Student: The site on this Crp/Fnr family transcriptional regulator from Microcystis is mostly a strand and the loop leading into it, with nonpolar and charged side chains close together. How does a binder satisfy both kinds, along with the polar backbone?

The target is: MREPLVTRLFQPRDPLPSRLDALWLINRGVVKVMTWDEEGEIVILGYWGENDVVGRPLSQIQPYEMQCCTSVEATCLPLERGSSLSSALCRHVQQTEHWLCSLRRDRPRLRFLKTLIQLSQKFGRPAETGQRIDIRFTHRELAEMVGMTRVSITRLINEFEQQGLISRAGGHIIVLPSADTQFHPY

The starting minibinder, 68 residues long, is: GPEKLLVRWEGKKYIVKREGGKVSLLALKPAGEEVHPSDMNKPPADLSKYSPANVALIKKVLAHVKKQ

Here is the predicted structure of the unmutated complex.
């Protein structure tokens, strides 16, 4: 007899409860995972969306907080159901490794461009001119995500727009096809 | 305000309200039936209208949610 699976609805800015014995499967919406250093500066561990898993058991980092960026529907899954989540766990590791590699190898301008492309692929929807990132990220949030200053993010966004790599509409960033050729030469 | 939860258990869906440690059923639906936003706004269900077997399942779900 398996335990009941509880699905909960969360509002933007709500924390997901942290449990040592369970994961959250995100059915809809976006969750950011963060920690902070001894001076209180935020470090983003990842952004997670539909079909991703998050949760305390995936990390030994403290402090550890999961915060909803949008309205979120998520299902609490006991760890004993881990085999049913193997694909999501693999994707979690793969995304984390990709991000780690980018932090170590990419210069800041390329790192931020790659991040925008990844956000458009993961959280985007088609728009007339390109791929719209369906989340309204502030420049401060983008700065926290990529480890840059807000001023640098603002400057790069203006530069990318001037170069035809992105456009902006209604507080959303739209990634244009030309950005992808710089990240993937083809 | 009160929290609304969807619980899936033993081939059924339970819409549950939790407020101040108290839990109540709003709706019981079969696995294949979609849950609509209106289901989240129903008043607490009258359990006397369910079979004894379903009431036993409902009570187990409500106890589980209360312990969460």
């Amino acid at each position: 007899m398996r335990e009941p699976l509880v699905t909960r609805l969360f509002q933007p800015r709500d924390p997901l409860p942290s449990r040592l014995d369970a994961l959250w499967l995100i059915n809809r919406g976006v969750v950011k995972v963060m920690t902070w250093d001894e001076e209180g500066e935020i470090v983003i561990l990842g952004y997670w969306g539909e079909n991703d898993v998050v949760g305390r058991p995936l990390s030994q980092i403290q402090p550890y907080e999961m915060q909803c960026c949008t309205s979120v529907e998520a299902t609490c899954l006991p760890l004993e159901r881990g085999s049913s989540l193997s694909s999501a766990l693999c994707r979690h590791v793969q995304q984390t490794e990709h991000w780690l590699c980018s932090l170590r190898r990419d210069r800041p301008r390329l790192r931020f461009l790659k991040t925008l492309i990844q956000l458009s692929q993961k959280f985007g929807r088609p728009a007339e001119t390109g791929q719209r990132i369906d989340i309204r990220f502030t420049h401060r949030e983008l700065a926290e995500m990529v480890g840059m200053t807000r001023v640098s993010i603002t400057r790069l966004i203006n530069e990318f727009e001037q170069q035809g790599l992105i456009s902006r509409a209604g507080g959303h960033i739209i990634v244009l096809p030309s950005a992808d050729t710089q990240f993937h030469p083809y | 305000g009160p929290e609304k939860l969807l619980v899936r258990w033993e081939g059924k869906k339970y819409i549950v309200k939790r407020e101040g440690g108290k839990v109540s059923l709003l709706a019981l639906k079969p696995a294949g039936e979609e849950v609509h936003p209106s289901d989240m706004n129903k008043p607490p269900a009258d359990l006397s209208k369910y079979s004894p077997a379903n009431v036993a399942l409902i009570k187990k779900v409500l106890a589980h949610v209360k312990k969460q």

Tutor: It begins by pairing its first strand with the target's, through backbone hydrogen bonds from binder L6 and R8 to target T7 and L5. All structures and outcomes here are computed, and none of these binders has been made or measured.

Student: Round 1 changes R to F at position 8, E to R at 10 and H to E at 64. What happens?

Tutor: The predicted effect is strongly negative. Originally, binder R8 pairs with target L5, while binder E10 and H64 rest against target M1 and P4. The variant has no reliable placement, and the blame cannot be divided. The start remains the working design.

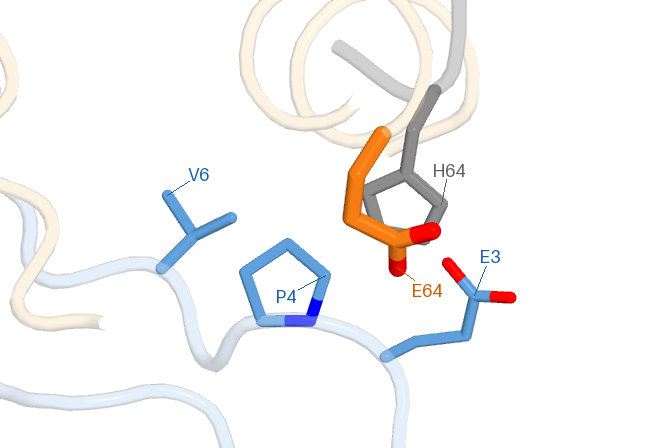
H to E at position 64, with the old side chain gray, the new one orange, and target E3, P4 and V6 blue. Each close-up shows one of several predicted models, with close polar atoms joined by dashes; a bond that most other predictions lack is treated as absent in the text.

Student: What about L to K at position 5 with L to V at 6?

Tutor: That is predicted to be very harmful, and is dropped. The leucines cover target V6, T7 and R8, and without them no convincing complex forms. Lysine may be repelled by target R8, though neither change is tried alone.

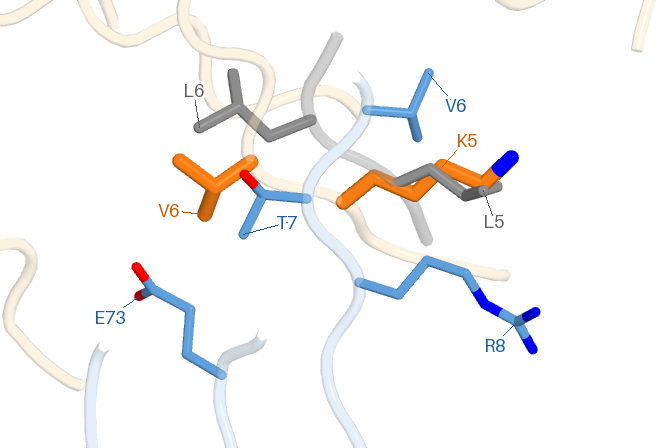
L to K at position 5 and L to V at 6, with target V6, T7, R8 and E73.

Student: Round 3 has W to F at position 9, N to D at 54 and H to Y at 64.

Tutor: The predicted effect is strongly positive, and all three enter the working design. Binder F9 still lies against target M1 and P4, though tryptophan's hydrogen bond to the target R2 backbone goes. Where histidine meets only target P4, tyrosine also covers target V6 and E3 and hydrogen-bonds to the latter. Binder position 54 makes no lasting contact. The larger ring at 64 is a plausible cause, but the credit belongs to the group.

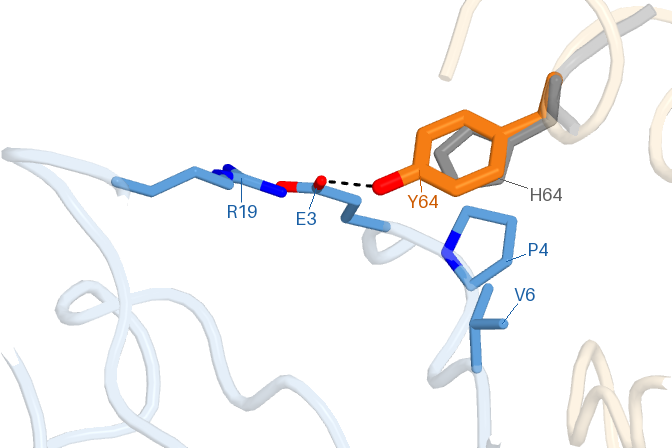
H to Y at position 64, with target E3, P4, V6 and R19.

Student: And K to E at position 4?

Tutor: It is predicted to be harmful, so lysine stays. Both residues merely graze target L9, and the contacts do not explain the difference.

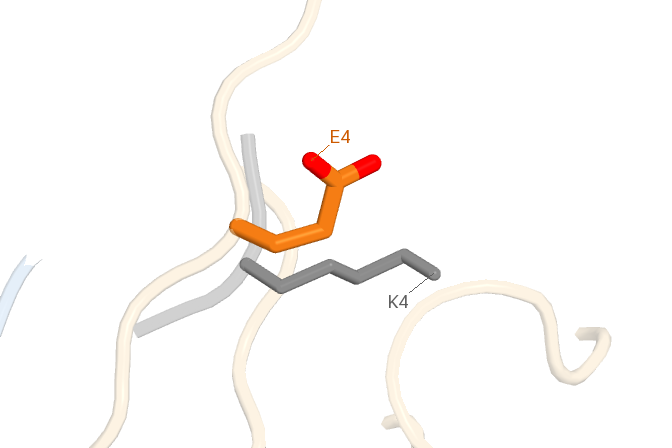
K to E at position 4, with no target residue near enough to draw.

Student: How do F to L at position 9 and Y to S at 64 fare?

Tutor: Their predicted effect is very negative, and both rings stay. Binder F9 and Y64 share target P4 and extend to its neighbours. With smaller side chains the binder cannot be placed confidently, perhaps because too little surface meets that proline.

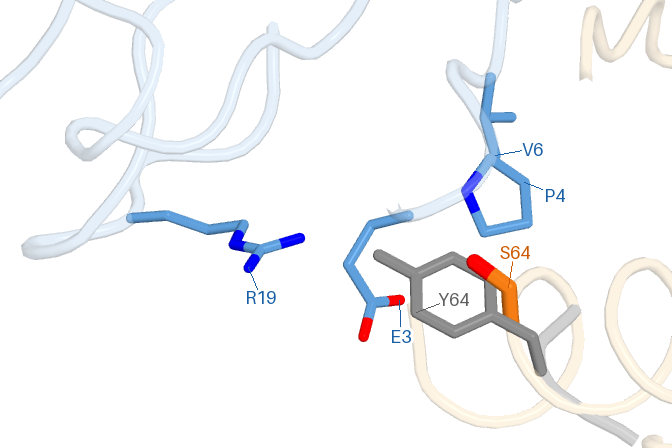
Y to S at position 64, with target E3, P4, V6 and R19.

Student: Round 6 pairs E to Q at position 3 with Y to K at 64.

Tutor: The pair is predicted to be very harmful and is discarded. It removes the charge behind binder E3's salt bridge to target R8, along with the ring over target P4 and V6. Either loss could matter, but there is no trustworthy complex to inspect.

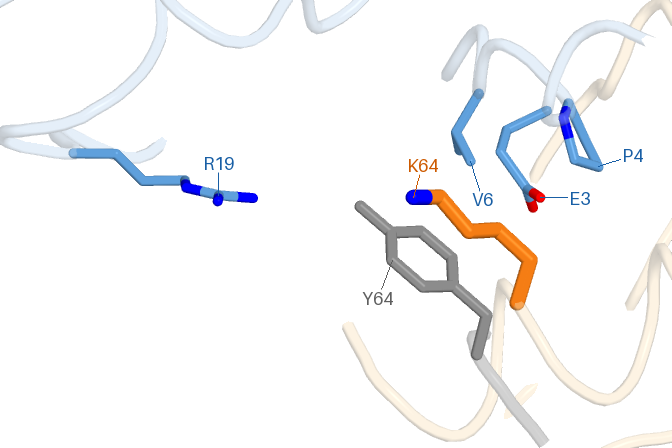
Y to K at position 64, with target E3, P4, V6 and R19.

Student: What of L to F at position 6 and K to R at 60?

Tutor: The predicted effect is negative, so neither is kept. Binder F6 retains the contacts with target T7 and reaches target E73, and binder K4 gains a backbone bond to target L9. However, binder positions 9, 10 and 60 all lose target M1, and binder Y64 loses its hydrogen bond. Those losses may outweigh the gains.

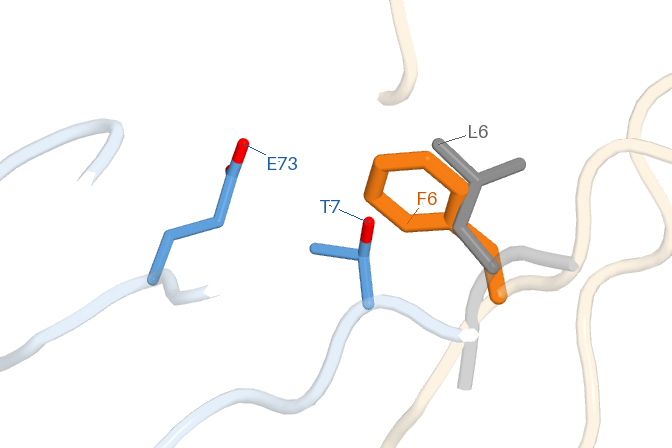
L to F at position 6, with target T7 and E73.

Student: Round 8 is V to T at position 7.

Tutor: This is predicted to be very harmful, and valine stays. It sits against target V6, whereas the threonine variant finds no dependable fit. The two are nearly the same shape, so the likely problem is putting a hydroxyl into a nonpolar contact.

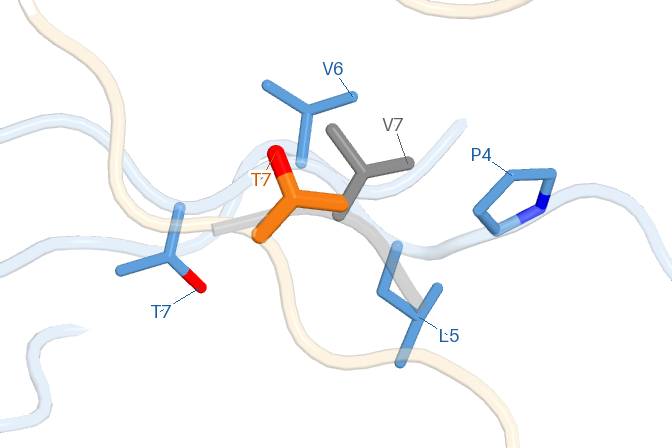
V to T at position 7, with target P4, L5, V6 and T7.

Student: What follows from G to D at position 20, H to E at 36 and A to E at 63?

Tutor: A negative predicted effect, leaving the working design as it is. None of these positions steadily touches the target before or after, so the contacts offer no explanation.

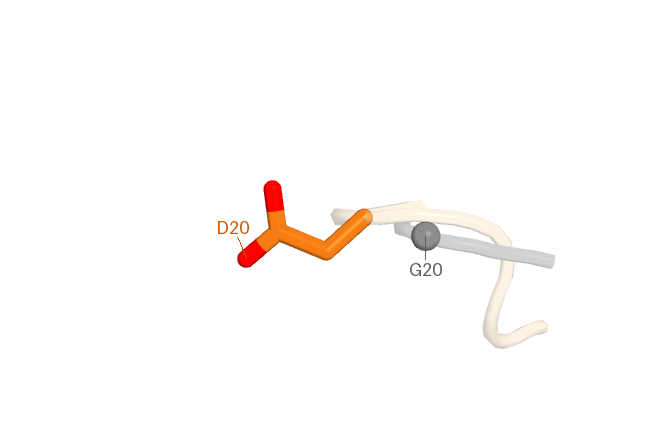
G to D at position 20, with no target residue near enough to draw.

Student: And L to S at position 6?

Tutor: The predicted effect is strongly negative, and leucine remains. Serine keeps the backbone hydrogen bond with target T7 but loses the packing against it. That suggests strand pairing here needs support from a larger, nonpolar side chain.

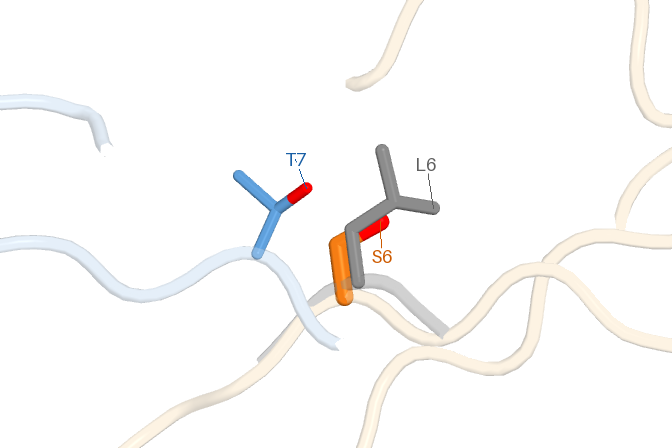
L to S at position 6, with target T7.

Student: Round 11 combines L to W at position 6, F to L at 9 and Y to R at 64.

Tutor: Together they are predicted to be very harmful, and none is retained. They disturb the binder's contacts with target T7 and around target P4 at once. The resulting arrangement is too uncertain to show which matters most.

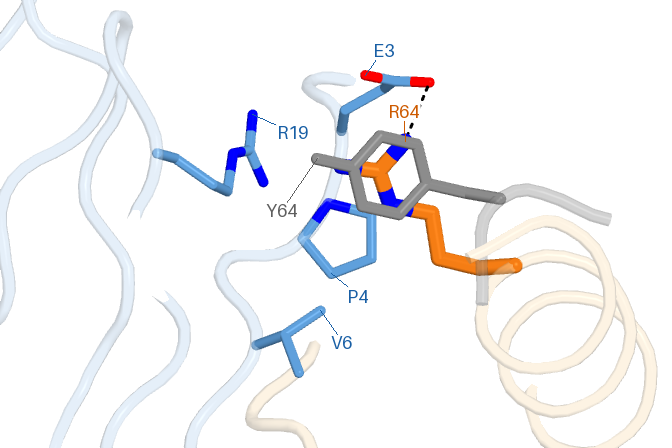
Y to R at position 64, with target E3, P4, V6 and R19.

Student: What about K to Y at position 4 with A to E at 56?

Tutor: The pair is predicted to be helpful and joins the working design. Lysine only brushes target L9, while tyrosine lies against it and forms a backbone hydrogen bond with it. Binder L6 now reaches target L9 and E73. Target R8 gains packing from binder E3 and is no longer near the like charge of binder R18, although binder Y64 stops packing against target E3. Binder position 56 makes no steady contact, so extended strand pairing is the likelier explanation, though unproven.

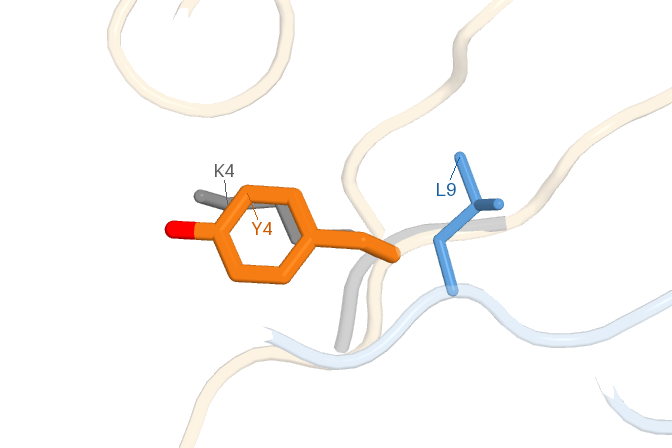
K to Y at position 4, with target L9 and the old binder laid onto the new pose.

Student: Round 13 is Y to F at position 14.

Tutor: It is predicted to be harmless but brings no gain, so tyrosine stays. Neither ring on the binder's second strand consistently meets the target, which may be why the hydroxyl matters little.

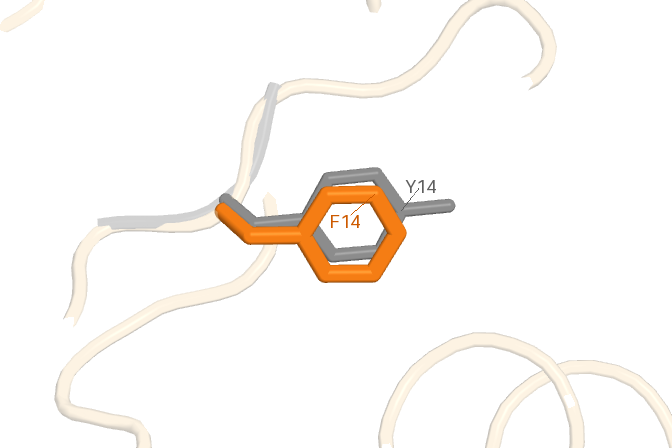
Y to F at position 14, with no target residue near enough to draw.

Student: How about N to S at position 41 and Y to K at 64?

Tutor: Their predicted effect is negative, and both are dropped. Lysine still touches target P4 but loses tyrosine's contact with target V6 and hydrogen bond to target E3. Binder N41's faint contact with target Q11 goes too, as does binder M40's with target F10. A flexible chain probably covers this patch less well than a ring, though serine may contribute.

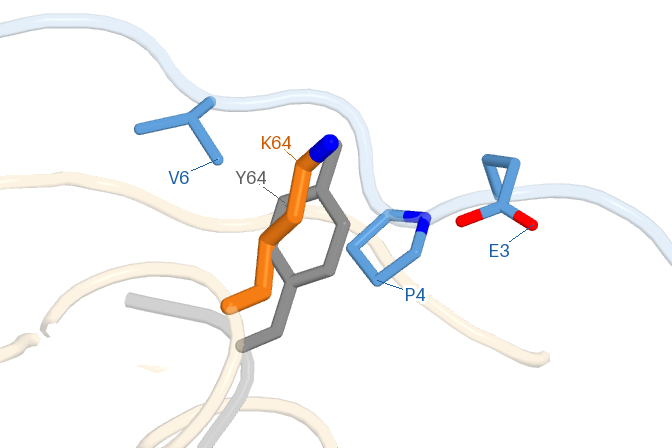
Y to K at position 64, with target E3, P4 and V6.

Student: Round 15 has Y to Q at position 4 and P to S at 43.

Tutor: These are predicted to be very harmful and are not adopted. Glutamine loses both the packing and the backbone bond with target L9. Binder L6 lets go of target L9 and E73, and binder R18 again approaches target R8. This reversal supports a role for tyrosine, although losing the proline, which has no steady target contact, could affect the binder's fold.

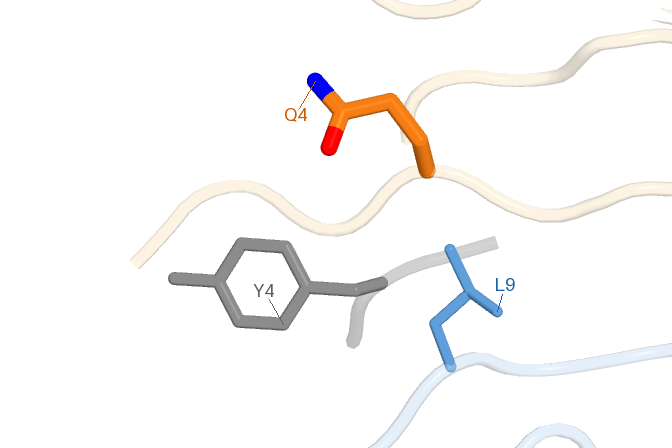
Y to Q at position 4, with target L9.

Student: And K to E at position 59?

Tutor: The predicted effect is positive, and the working design takes it. Neither residue holds a contact with the target, and the only difference elsewhere is that binder L6 leaves target E73. The contacts do not account for the gain.

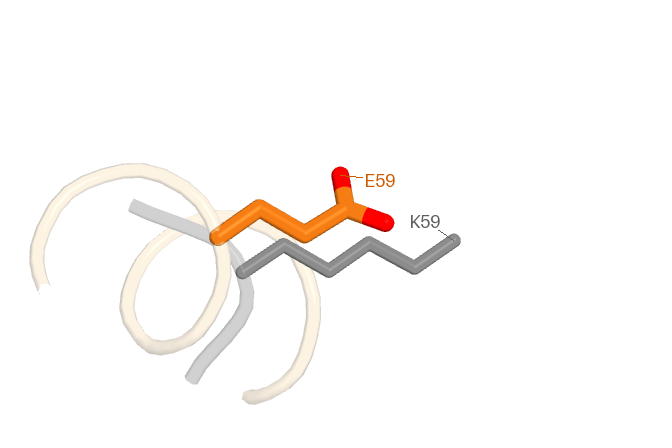
K to E at position 59, with no target residue near enough to draw.

Student: What happens with V to F at position 7 and E to Q at 10?

Tutor: They are predicted to be very harmful, so both are set aside. Binder V7 fits against target P4 and V6, while binder E10 hardly reaches target M1. The variant has no credible docked position, possibly because phenylalanine overfills valine's space.

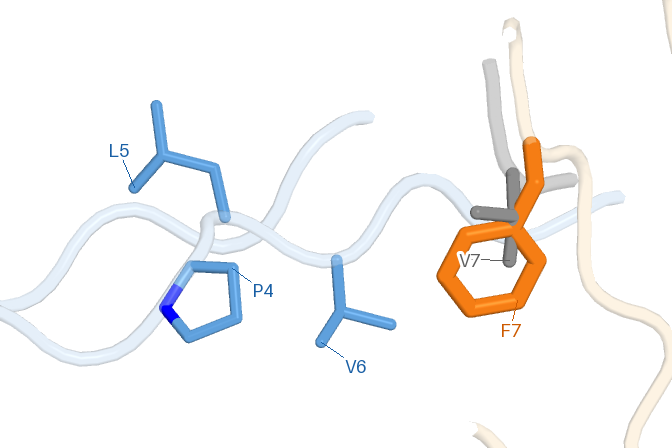
V to F at position 7, with target P4, L5 and V6.

Student: Round 18 pairs E to D at position 3 with L to F at 6.

Tutor: The predicted effect is strongly negative, and neither is carried forward. The shorter aspartate loses the salt bridge to target R8, which again lies near binder R18. Binder F6 keeps its backbone bond and touches target T7 and L9, but binder R8 loses its salt bridge to target E73, and binder I15 and P37 lose contacts with target L9 and Q11. Shorter reach, extra bulk or both may be responsible.

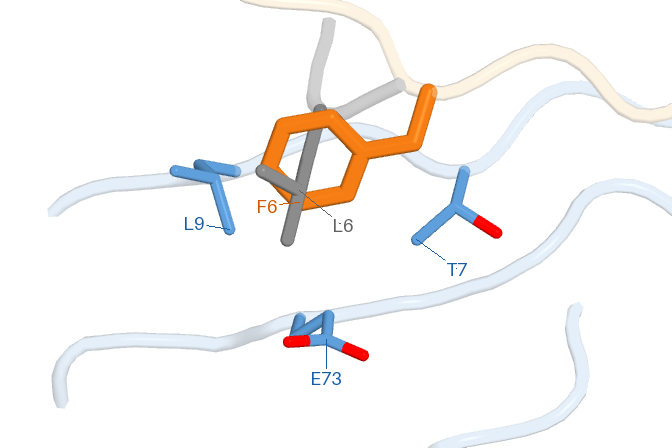
L to F at position 6, with target T7, L9 and E73.

Student: Which design comes out best overall?

Tutor: The working design from round 16, which is predicted to be far better than the start and has a confidently modelled interface. It carries K to Y at position 4, W to F at 9, N to D at 54, A to E at 56, K to E at 59 and H to Y at 64.

Its sequence is: GPEYLLVRFEGKKYIVKREGGKVSLLALKPAGEEVHPSDMNKPPADLSKYSPADVELIEKVLAYVKKQ

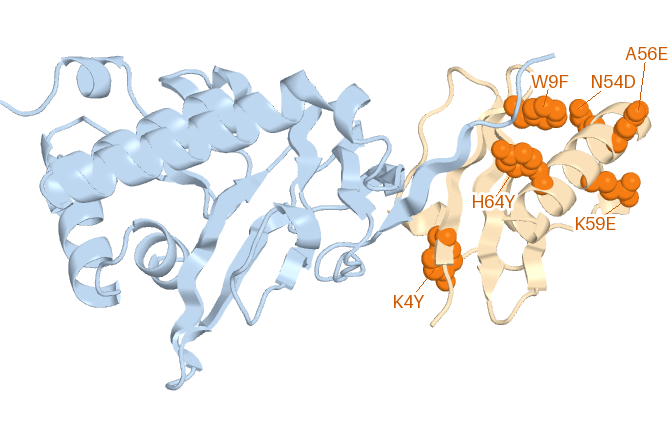
The whole final complex, with the target pale blue, the binder pale orange and the side chains that differ from the start as orange spheres.

Student: So what does this target want from a binder?

Tutor: The predictions favor a strand whose positions 4, 6 and 8 pair with the backbone of target L9, T7 and L5, supported by well-fitted side chains. That means tyrosine at 4, leucines at 5 and 6, and a small nonpolar valine at 7 against target P4 and V6. They also favor aromatic rings at binder positions 9 and 64 around target P4, and charges long enough to link binder E3 with target R8 and binder R8 with target E73. Binder I15, P37 and M40 add contacts around target L9 and Q11.

The clearest things to avoid, from single changes, are serine at 6, threonine at 7 and glutamate at 4. Combined changes also argue against bulky rings at 6 or 7, giving up the rings at 4, 9 or 64, and shortening or neutralizing the glutamate at 3. Away from the interface, the predictions favor glutamate at 59, but not added negative charge everywhere.